Side-chain swaps in a minibinder against a glycosyltransferase

Target, a glycosyltransferase from Granulibacter bethesdensis: MAISVWQKKKMFQNARDMQSPPSETPSNVISLRGGDTLAVENILNVLIFDPDFYRSRYLDVAEAGIDPVDHYFTVGWREGRQPNAAFDPEAYQTANPDVRDAQINPFAHYLLRGYREGRPLR

Starting binder: EESELLKIFLILFSILEKFDSKEIPEEIKEVFRELQEERENNEFVMAQLKFFEKLIDEMFIFHLIEQNR

Predicted starting complex, target first:
């Protein structure tokens, strides 16, 4: 059993996101619905740090040969960079002003607390 | 199957929220080991493991802030 549906889906997502910004549907009714046919794909895309997306989106990281995980945790989150195509840190902080005011990593906050608390992504 | 990966990730993040420790629980290590064995060339999985270790440092900080209320 070679490549999973997850990895195949990720490759499609990366190709699409390289062509356009990741904010096509602001209300984004297809995310976090659980049980919806697209909810599984969107949940994984939101919860996973995507190093291929990161290098494709941020050529300065790719050209410098910097590990995307290291870059994101030291510099990238403070610059508002996206950890994957589905999580927009500015939208999350706008929808959750206490997270913005705390000056903490918004993606880490979502993963550790916000997802379970049902916080809006935008 | 993608639903199993999602289930594993949700379990991992749920367990992390419960722990004050910087150590990854053995149950989570077993899940990652199984993912590595099931998928050859698992650079994506290895990146997730590294990301998870970094996330644990953030979890410790979040926990300290919450306890200081």
């Amino acid at each position: 059993m070679a490549i999973s549906v997850w990895q195949k889906k990720k490759m499609f997502q990366n190709a699409r996101d390289m062509q356009s910004p990741p904010s096509e549907t602001p209300s984004n009714v297809i995310s976090l619905r659980g049980g919806d046919t697209l909810a599984v794909e969107n949940i994984l895309n939101v919860l996973i740090f995507d190093p291929d997306f990161y290098r494709s989106r941020y050529l300065d990281v790719a050209e410098a040969g910097i590990d995307p995980v290291d870059h994101y945790f030291t510099v990238g989150w403070r610059e508002g960079r996206q950890p994957n195509a589905a999580f927009d840190p500015e939208a999350y902080q706008t929808a959750n002003p206490d997270v913005r005011d705390a000056q903490i990593n918004p993606f880490a906050h979502y993963l550790l607390r916000g997802y379970r608390e049902g916080r809006p992504l935008r | 199957e993608e639903s199993e990966l999602l289930k594993i990730f949700l379990i991992l993040f749920s367990i992390l929220e419960k722990f004050d420790s910087k150590e990854i629980p053995e149950e989570i290590k077993e899940v990652f080991r199984e993912l590595q064995e099931e998928r050859e060339n698992n650079e994506f999985v290895m990146a997730q493991l590294k990301f998870f270790e970094k996330l644990i440092d953030e979890m410790f900080i979040f926990h300290l802030i919450e306890q200081n209320r």

Every structure and binding outcome here comes from computation, not measurement.

1. Q: Would the binder swaps Leu6→Met + Glu17→Tyr help or hurt the predicted interaction? A: Neither, really. The pose shifts, and Met6 loses leucine's contact with target Val40 and Leu44, while Tyr17 lies against target Arg116 as glutamate did. The starting binder remains the parent, the design that receives the next swaps.

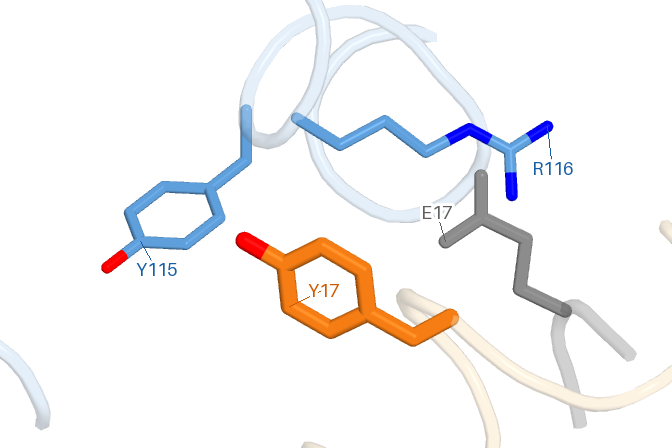
Glu17→Tyr, old side chain gray and new orange, with target Tyr115 and Arg116 in blue. Throughout, dashed lines are the polar contacts of just the one model drawn; some don't hold up in repeat predictions, and the text doesn't count them.

2. Q: Does Ser14→Glu + Lys50→Glu leave predicted binding intact? A: Yes, essentially untouched, and the parent stays. Glu14 only grazes target Arg116. Position 50 trades salt bridges to target Asp67 and Asp70 for a like charge near Asp67, while still touching target Val69. Those bridges appear dispensable here.

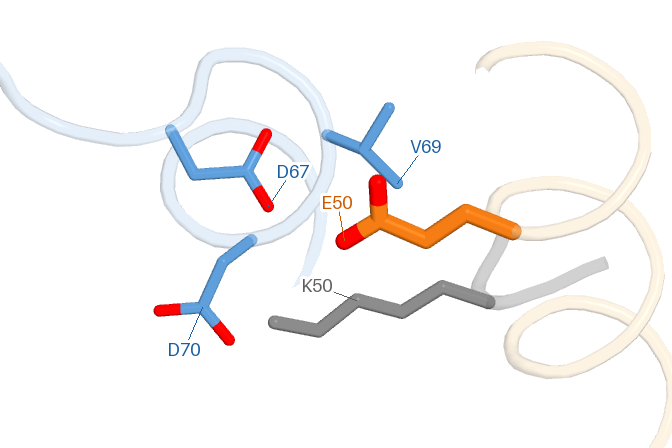
Lys50→Glu with target Asp67, Val69 and Asp70.

3. Q: Assume Leu10→Phe + Ile15→Arg were introduced. Is binding predicted to drop? A: No, it stays level, so neither is kept. Neither old residue has a steady partner. In a shifted pose, Phe10 meets target Leu44, Leu47 and Tyr115, and Arg15 brushes target Asn14. Why the added contact brings no gain is unclear.

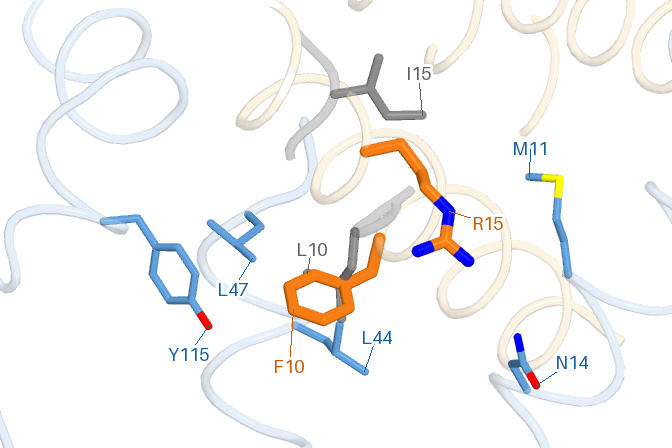
Leu10→Phe + Ile15→Arg with target Met11, Asn14, Leu44, Leu47 and Tyr115.

4. Q: Would Gln48→Leu + Lys50→Ile help or hurt modelled binding? A: Hurt, and the design has no reliable pose. In the parent, Gln48 hydrogen-bonds to the backbone of target Phe49, which leucine's side chain cannot do. Isoleucine cannot make Lys50's salt bridges either, but design 2 tolerates their loss, making Gln48 the likelier cost.

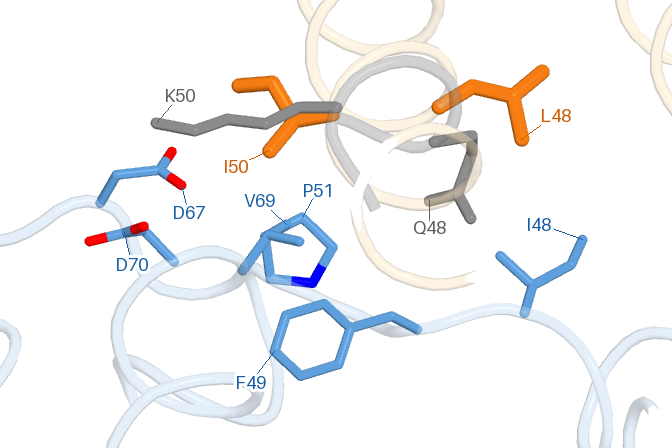
Gln48→Leu + Lys50→Ile with target Phe49, Asp67, Val69 and Asp70.

5. Q: Does Glu2→Arg + Glu58→Asn preserve predicted binding? A: Yes, at about the same level, and the parent stands. As the pose moves, position 2 loses faint contact with target Trp6 and Leu44. Glu58 rests against target Phe73 and Ala108, whereas the shorter asparagine only skims Phe73, suggesting that glutamate contributes little there.

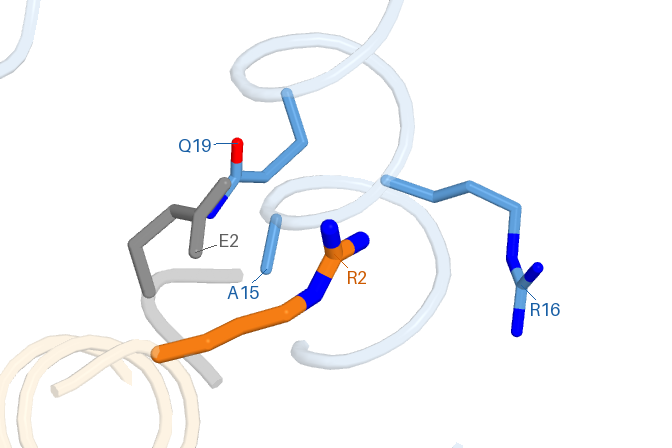
Glu2→Arg with target Ala15, Arg16 and Gln19.

6. Q: With Glu58→Ile + Met59→Gln, is binding predicted to drop? A: No, it rises, and this design becomes the parent. Ile58 keeps target Phe73 and Ala108 and adds Leu112, a nonpolar patch that plausibly prefers hydrocarbon to a charge. Gln59 retains methionine's contact with target Leu112 and adds a hydrogen bond to target Arg113. The pose shifts, bringing binder Leu5 to target Leu44 and binder Lys54 to target Val69. Either swap, or both, could be responsible.

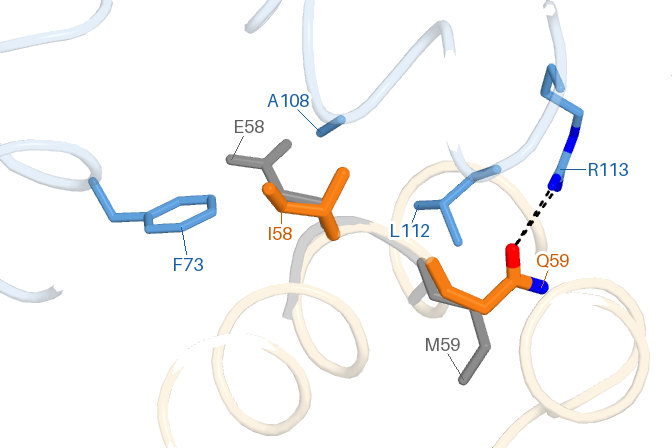
Glu58→Ile + Met59→Gln with target Phe73, Ala108, Leu112 and Arg113.

7. Q: Would Gln48→Glu + Phe51→Leu help or hurt the computed interaction? A: Hurt badly, leaving no dependable pose. The parent's Phe51 sits among target Phe49, Phe73, Phe107 and Leu111, a largely aromatic pocket that leucine may underfill. Glutamate also lacks the amide donor that Gln48 may use for its backbone hydrogen bond. The two effects cannot be separated.

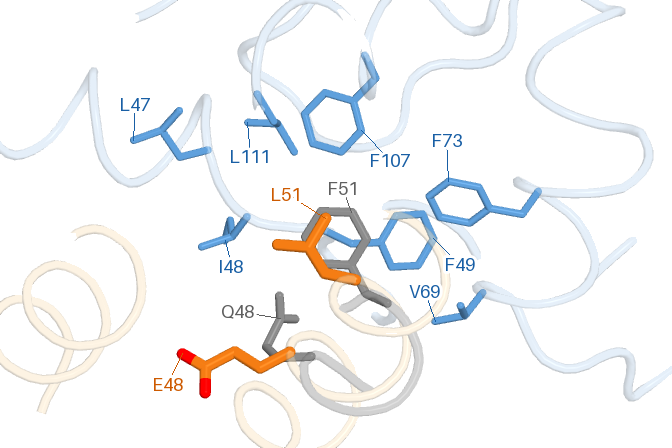
Gln48→Glu + Phe51→Leu with target Phe49, Phe73, Phe107 and Leu111.

8. Q: Does Ala47→Thr + Arg69→Gln leave predicted binding intact? A: Yes, and improves it, so both carry forward. Thr47 leans on target Pro51 as alanine did, and binder position 69 has no lasting target contact before or after. Threonine may cover the proline ring better, but the contacts do not explain the gain.

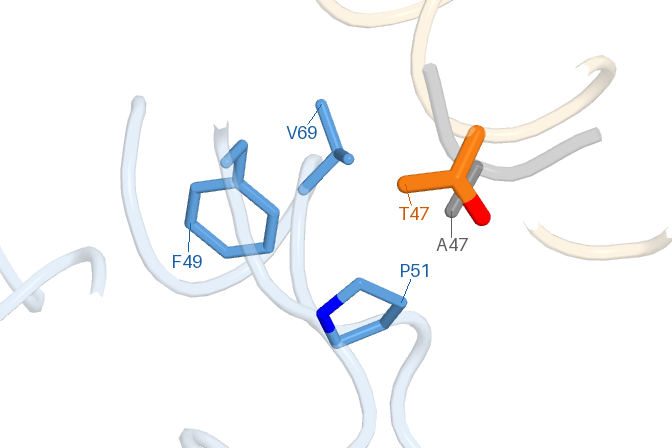
Ala47→Thr with target Phe49, Pro51 and Val69.

9. Q: Assume His63→Leu were introduced. Is binding predicted to fall? A: No, it rises, giving a new parent. Histidine has no steady partner and leucine only grazes target Arg113, so the benefit may be indirect. In the shifted pose, binder Glu1, Leu5 and Phe9 reach target Met1, Ile3 and Met11, respectively. Binder Leu5 leaves target Leu44, and binder Leu6 leaves target Val40 and Ile43.

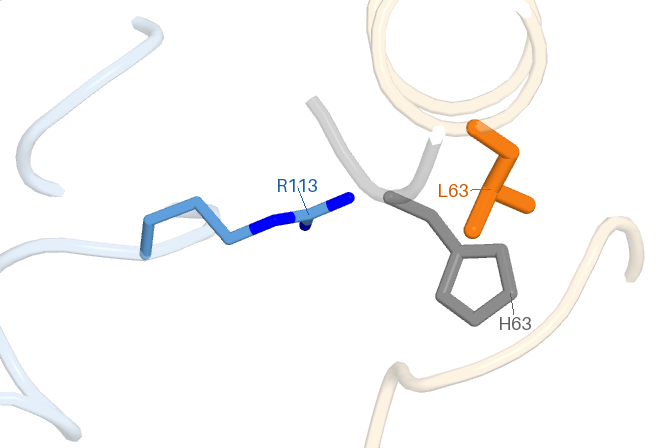
His63→Leu with target Arg113.

10. Q: Would Lys50→Pro + Glu66→Asp help or hurt predicted binding? A: Hurt severely. The pose shifts, though Asp66 keeps the salt bridge to target Arg113. Pro50 loses the bridges to target Asp67 and Asp70 and scarcely reaches Val69. Since glutamate is tolerated at 50, the likelier problem is proline distorting the binder's third helix.

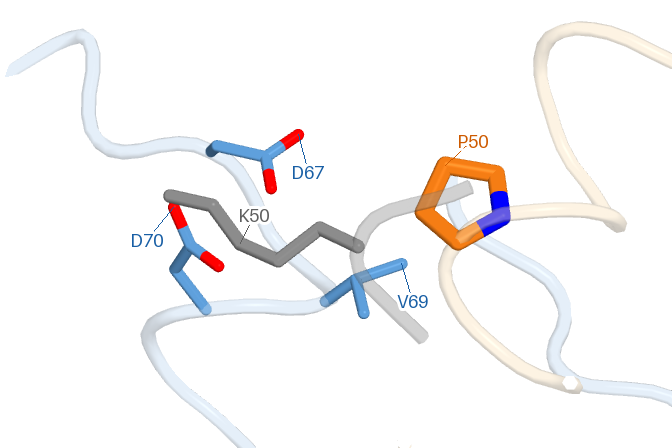
Lys50→Pro with target Asp67, Val69 and Asp70.

11. Q: Does Ile15→Met + Leu55→Phe leave modelled binding intact? A: No, it greatly impairs it, and the pose becomes uncertain. The parent's Leu55 fits against target Ala108 and Leu111, where a phenyl ring may be too bulky. Ile15 only skims target Leu111, Leu112 and Arg116, and design 3 tolerates arginine there, so suspicion falls mainly on Phe55.

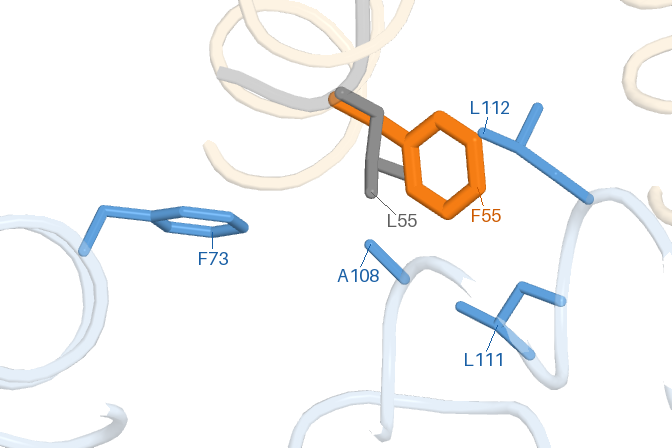
Leu55→Phe with target Phe73, Ala108, Leu111 and Leu112.

12. Q: Given Phe9→His + Ile15→Val, is binding predicted to drop? A: Yes, sharply. Phe9 lies against target Met11 and Leu44, while the more polar histidine only brushes target Leu47 and Ile48. Val15 loses isoleucine's light contacts, and the shifted pose lacks binder Glu17's salt bridge to target Arg33. Poorer hydrophobic contact along the first helix is a plausible cause.

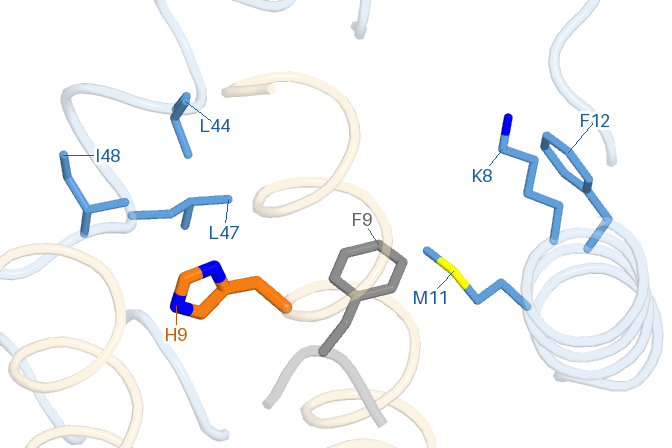
Phe9→His with target Met11, Leu44, Leu47 and Ile48.

13. Q: Would Glu1→Val + Lys54→Ile help or hurt the predicted interaction? A: Hurt greatly, with no trustworthy pose. In the parent, Glu1 touches target Met1, while Lys54 lies along target Val69 and Phe73 and pairs with Asp70. Isoleucine has neither lysine's reach nor its charge, which probably matters more than the swap at the terminus.

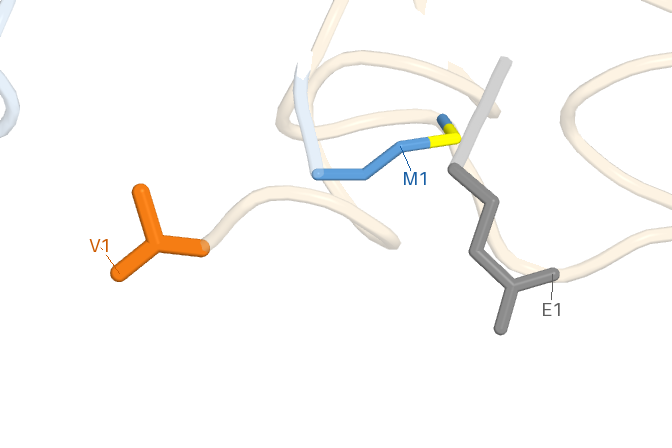
Glu1→Val with target Met1.

14. Q: Does Lys18→Trp + Leu63→Gln preserve computed binding? A: No, it weakens it. Trp18 loses lysine's slight contact with target Arg116, and Gln63 grazes target Arg113 as leucine did. Binder Phe13 gains target Leu47, but contacts with target Met1, Ile3 and Arg33 disappear. This may partly undo design 9, though neither swap is isolated.

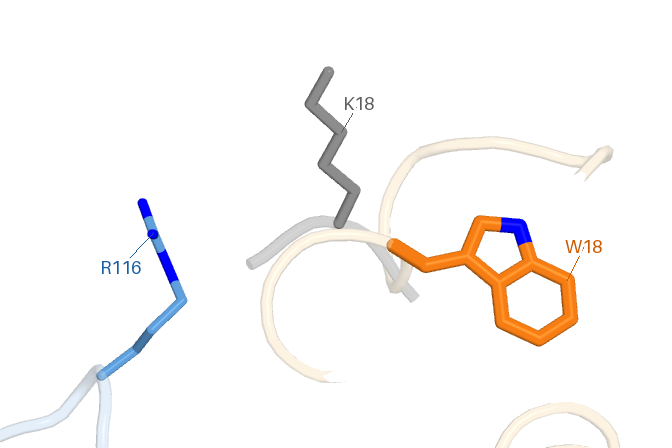
Lys18→Trp with target Arg116.

15. Q: Assume Glu4→Asp + Phe13→Ser were introduced. Is binding predicted to drop? A: No, it rises, and both join the parent. Position 4 has no steady partner either way, and Ser13 gives up contact with target Phe12. The pose shifts, bringing binder Phe9 onto target Val40, but also shedding contacts with target Met1 and Ile3 and placing binder Lys18 near the like-charged target Arg113. The first helix may sit better, but the contacts give no clear explanation.

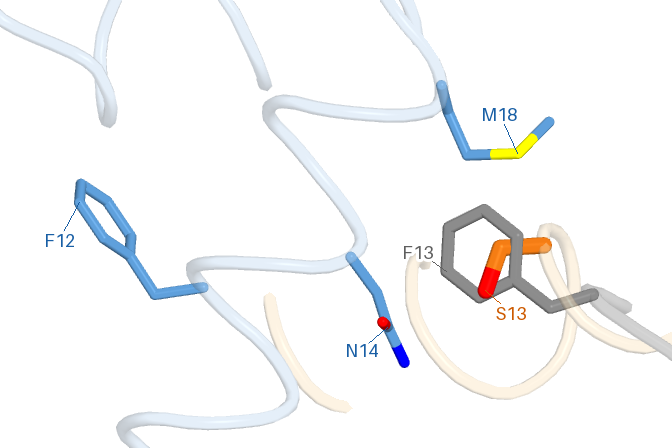
Phe13→Ser with target Phe12, Asn14 and Met18.

16. Q: Would Phe9→Leu + Glu17→Gln help or hurt modelled binding? A: Hurt. Phe9 spans target Val40, Ile43 and Leu44, whereas Leu9, in an altered pose, meets target Met11 and Leu44. Position 17 goes from grazing target Arg116 to a backbone hydrogen bond with it, apparently too little to offset losing the ring.

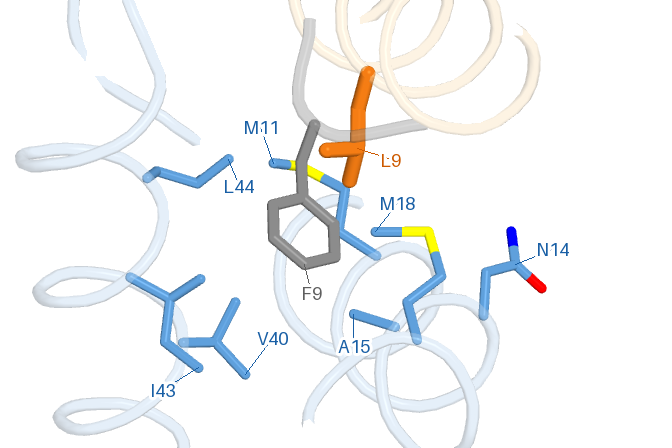
Phe9→Leu with target Met11, Val40, Ile43 and Leu44.

17. Q: Does Phe9→Leu + Glu27→Lys leave predicted binding intact? A: No, it impairs it severely. The pose moves and Leu9 retains only target Leu44, while position 27 has no steady contact in either form. A second loss with Leu9 implicates the missing ring, although the contacts do not settle why this one is larger.

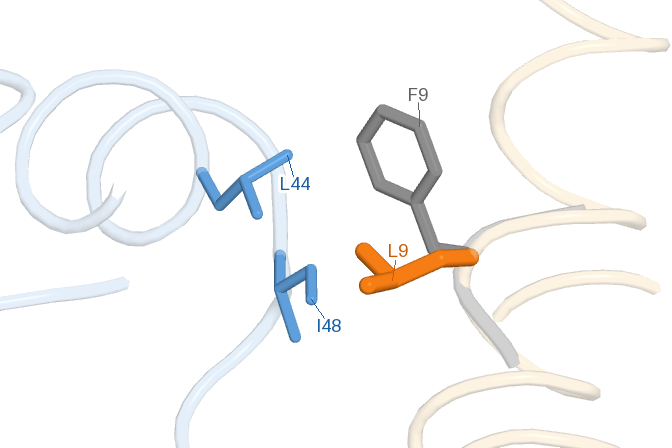
Phe9→Leu with target Leu44 and Ile48.

18. Q: With Leu6→Lys + Phe51→Ala, is binding predicted to fall? A: Yes, steeply. Phe51 nestles among target Ile48, Phe49, Val69, Phe73, Phe107 and Leu111, a pocket that alanine hardly reaches in the shifted pose. Lys6 loses only faint contacts with target Phe12 and Val40, so the emptied pocket is the likelier cause.

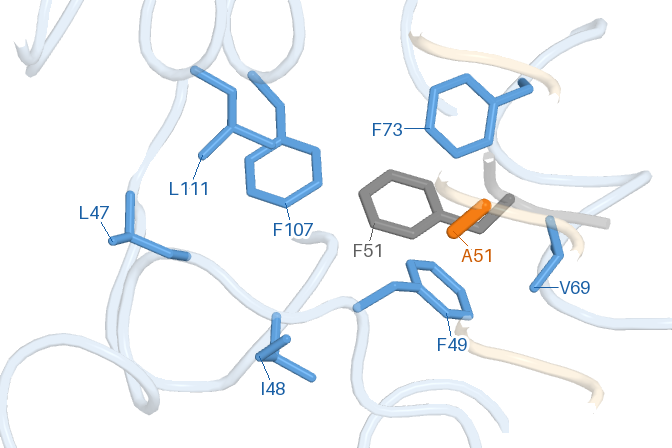
Phe51→Ala with target Ile48, Phe49, Val69, Phe73, Phe107 and Leu111.

Design 15 is the best overall and is predicted to bind far better than the start. It carries Glu4→Asp + Phe13→Ser + Ala47→Thr + Glu58→Ile + Met59→Gln + His63→Leu + Arg69→Gln.

Final binder: EESDLLKIFLILSSILEKFDSKEIPEEIKEVFRELQEERENNEFVMTQLKFFEKLIDIQFIFLLIEQNQ

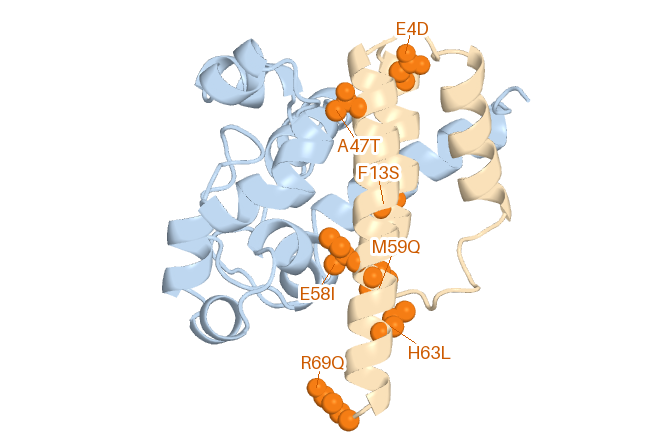
The final complex, target pale blue and binder pale orange, with side chains that differ from the start as orange spheres.

The predictions favor a hydrophobic face on the binder's third helix: aromatic Phe51 in the pocket around target Phe49, Phe73 and Phe107, with aliphatic Leu55 and Ile58 over target Ala108 and its neighboring leucines. Binder Leu63 helps despite little direct contact. On the first helix, they favor Phe9 against target Val40, Ile43 and Leu44.

Around this core, the favored polar pairs are binder Gln48 with the backbone of target Phe49, binder Lys54 with target Asp70, and binder Gln59 and Glu66 with target Arg113. Although paired swaps leave individual causes uncertain, the predictions argue against smaller side chains at binder positions 9 and 51, a bulky ring at 55, proline at 50, and removing the amide at 48 or the long, positive side chain at 54.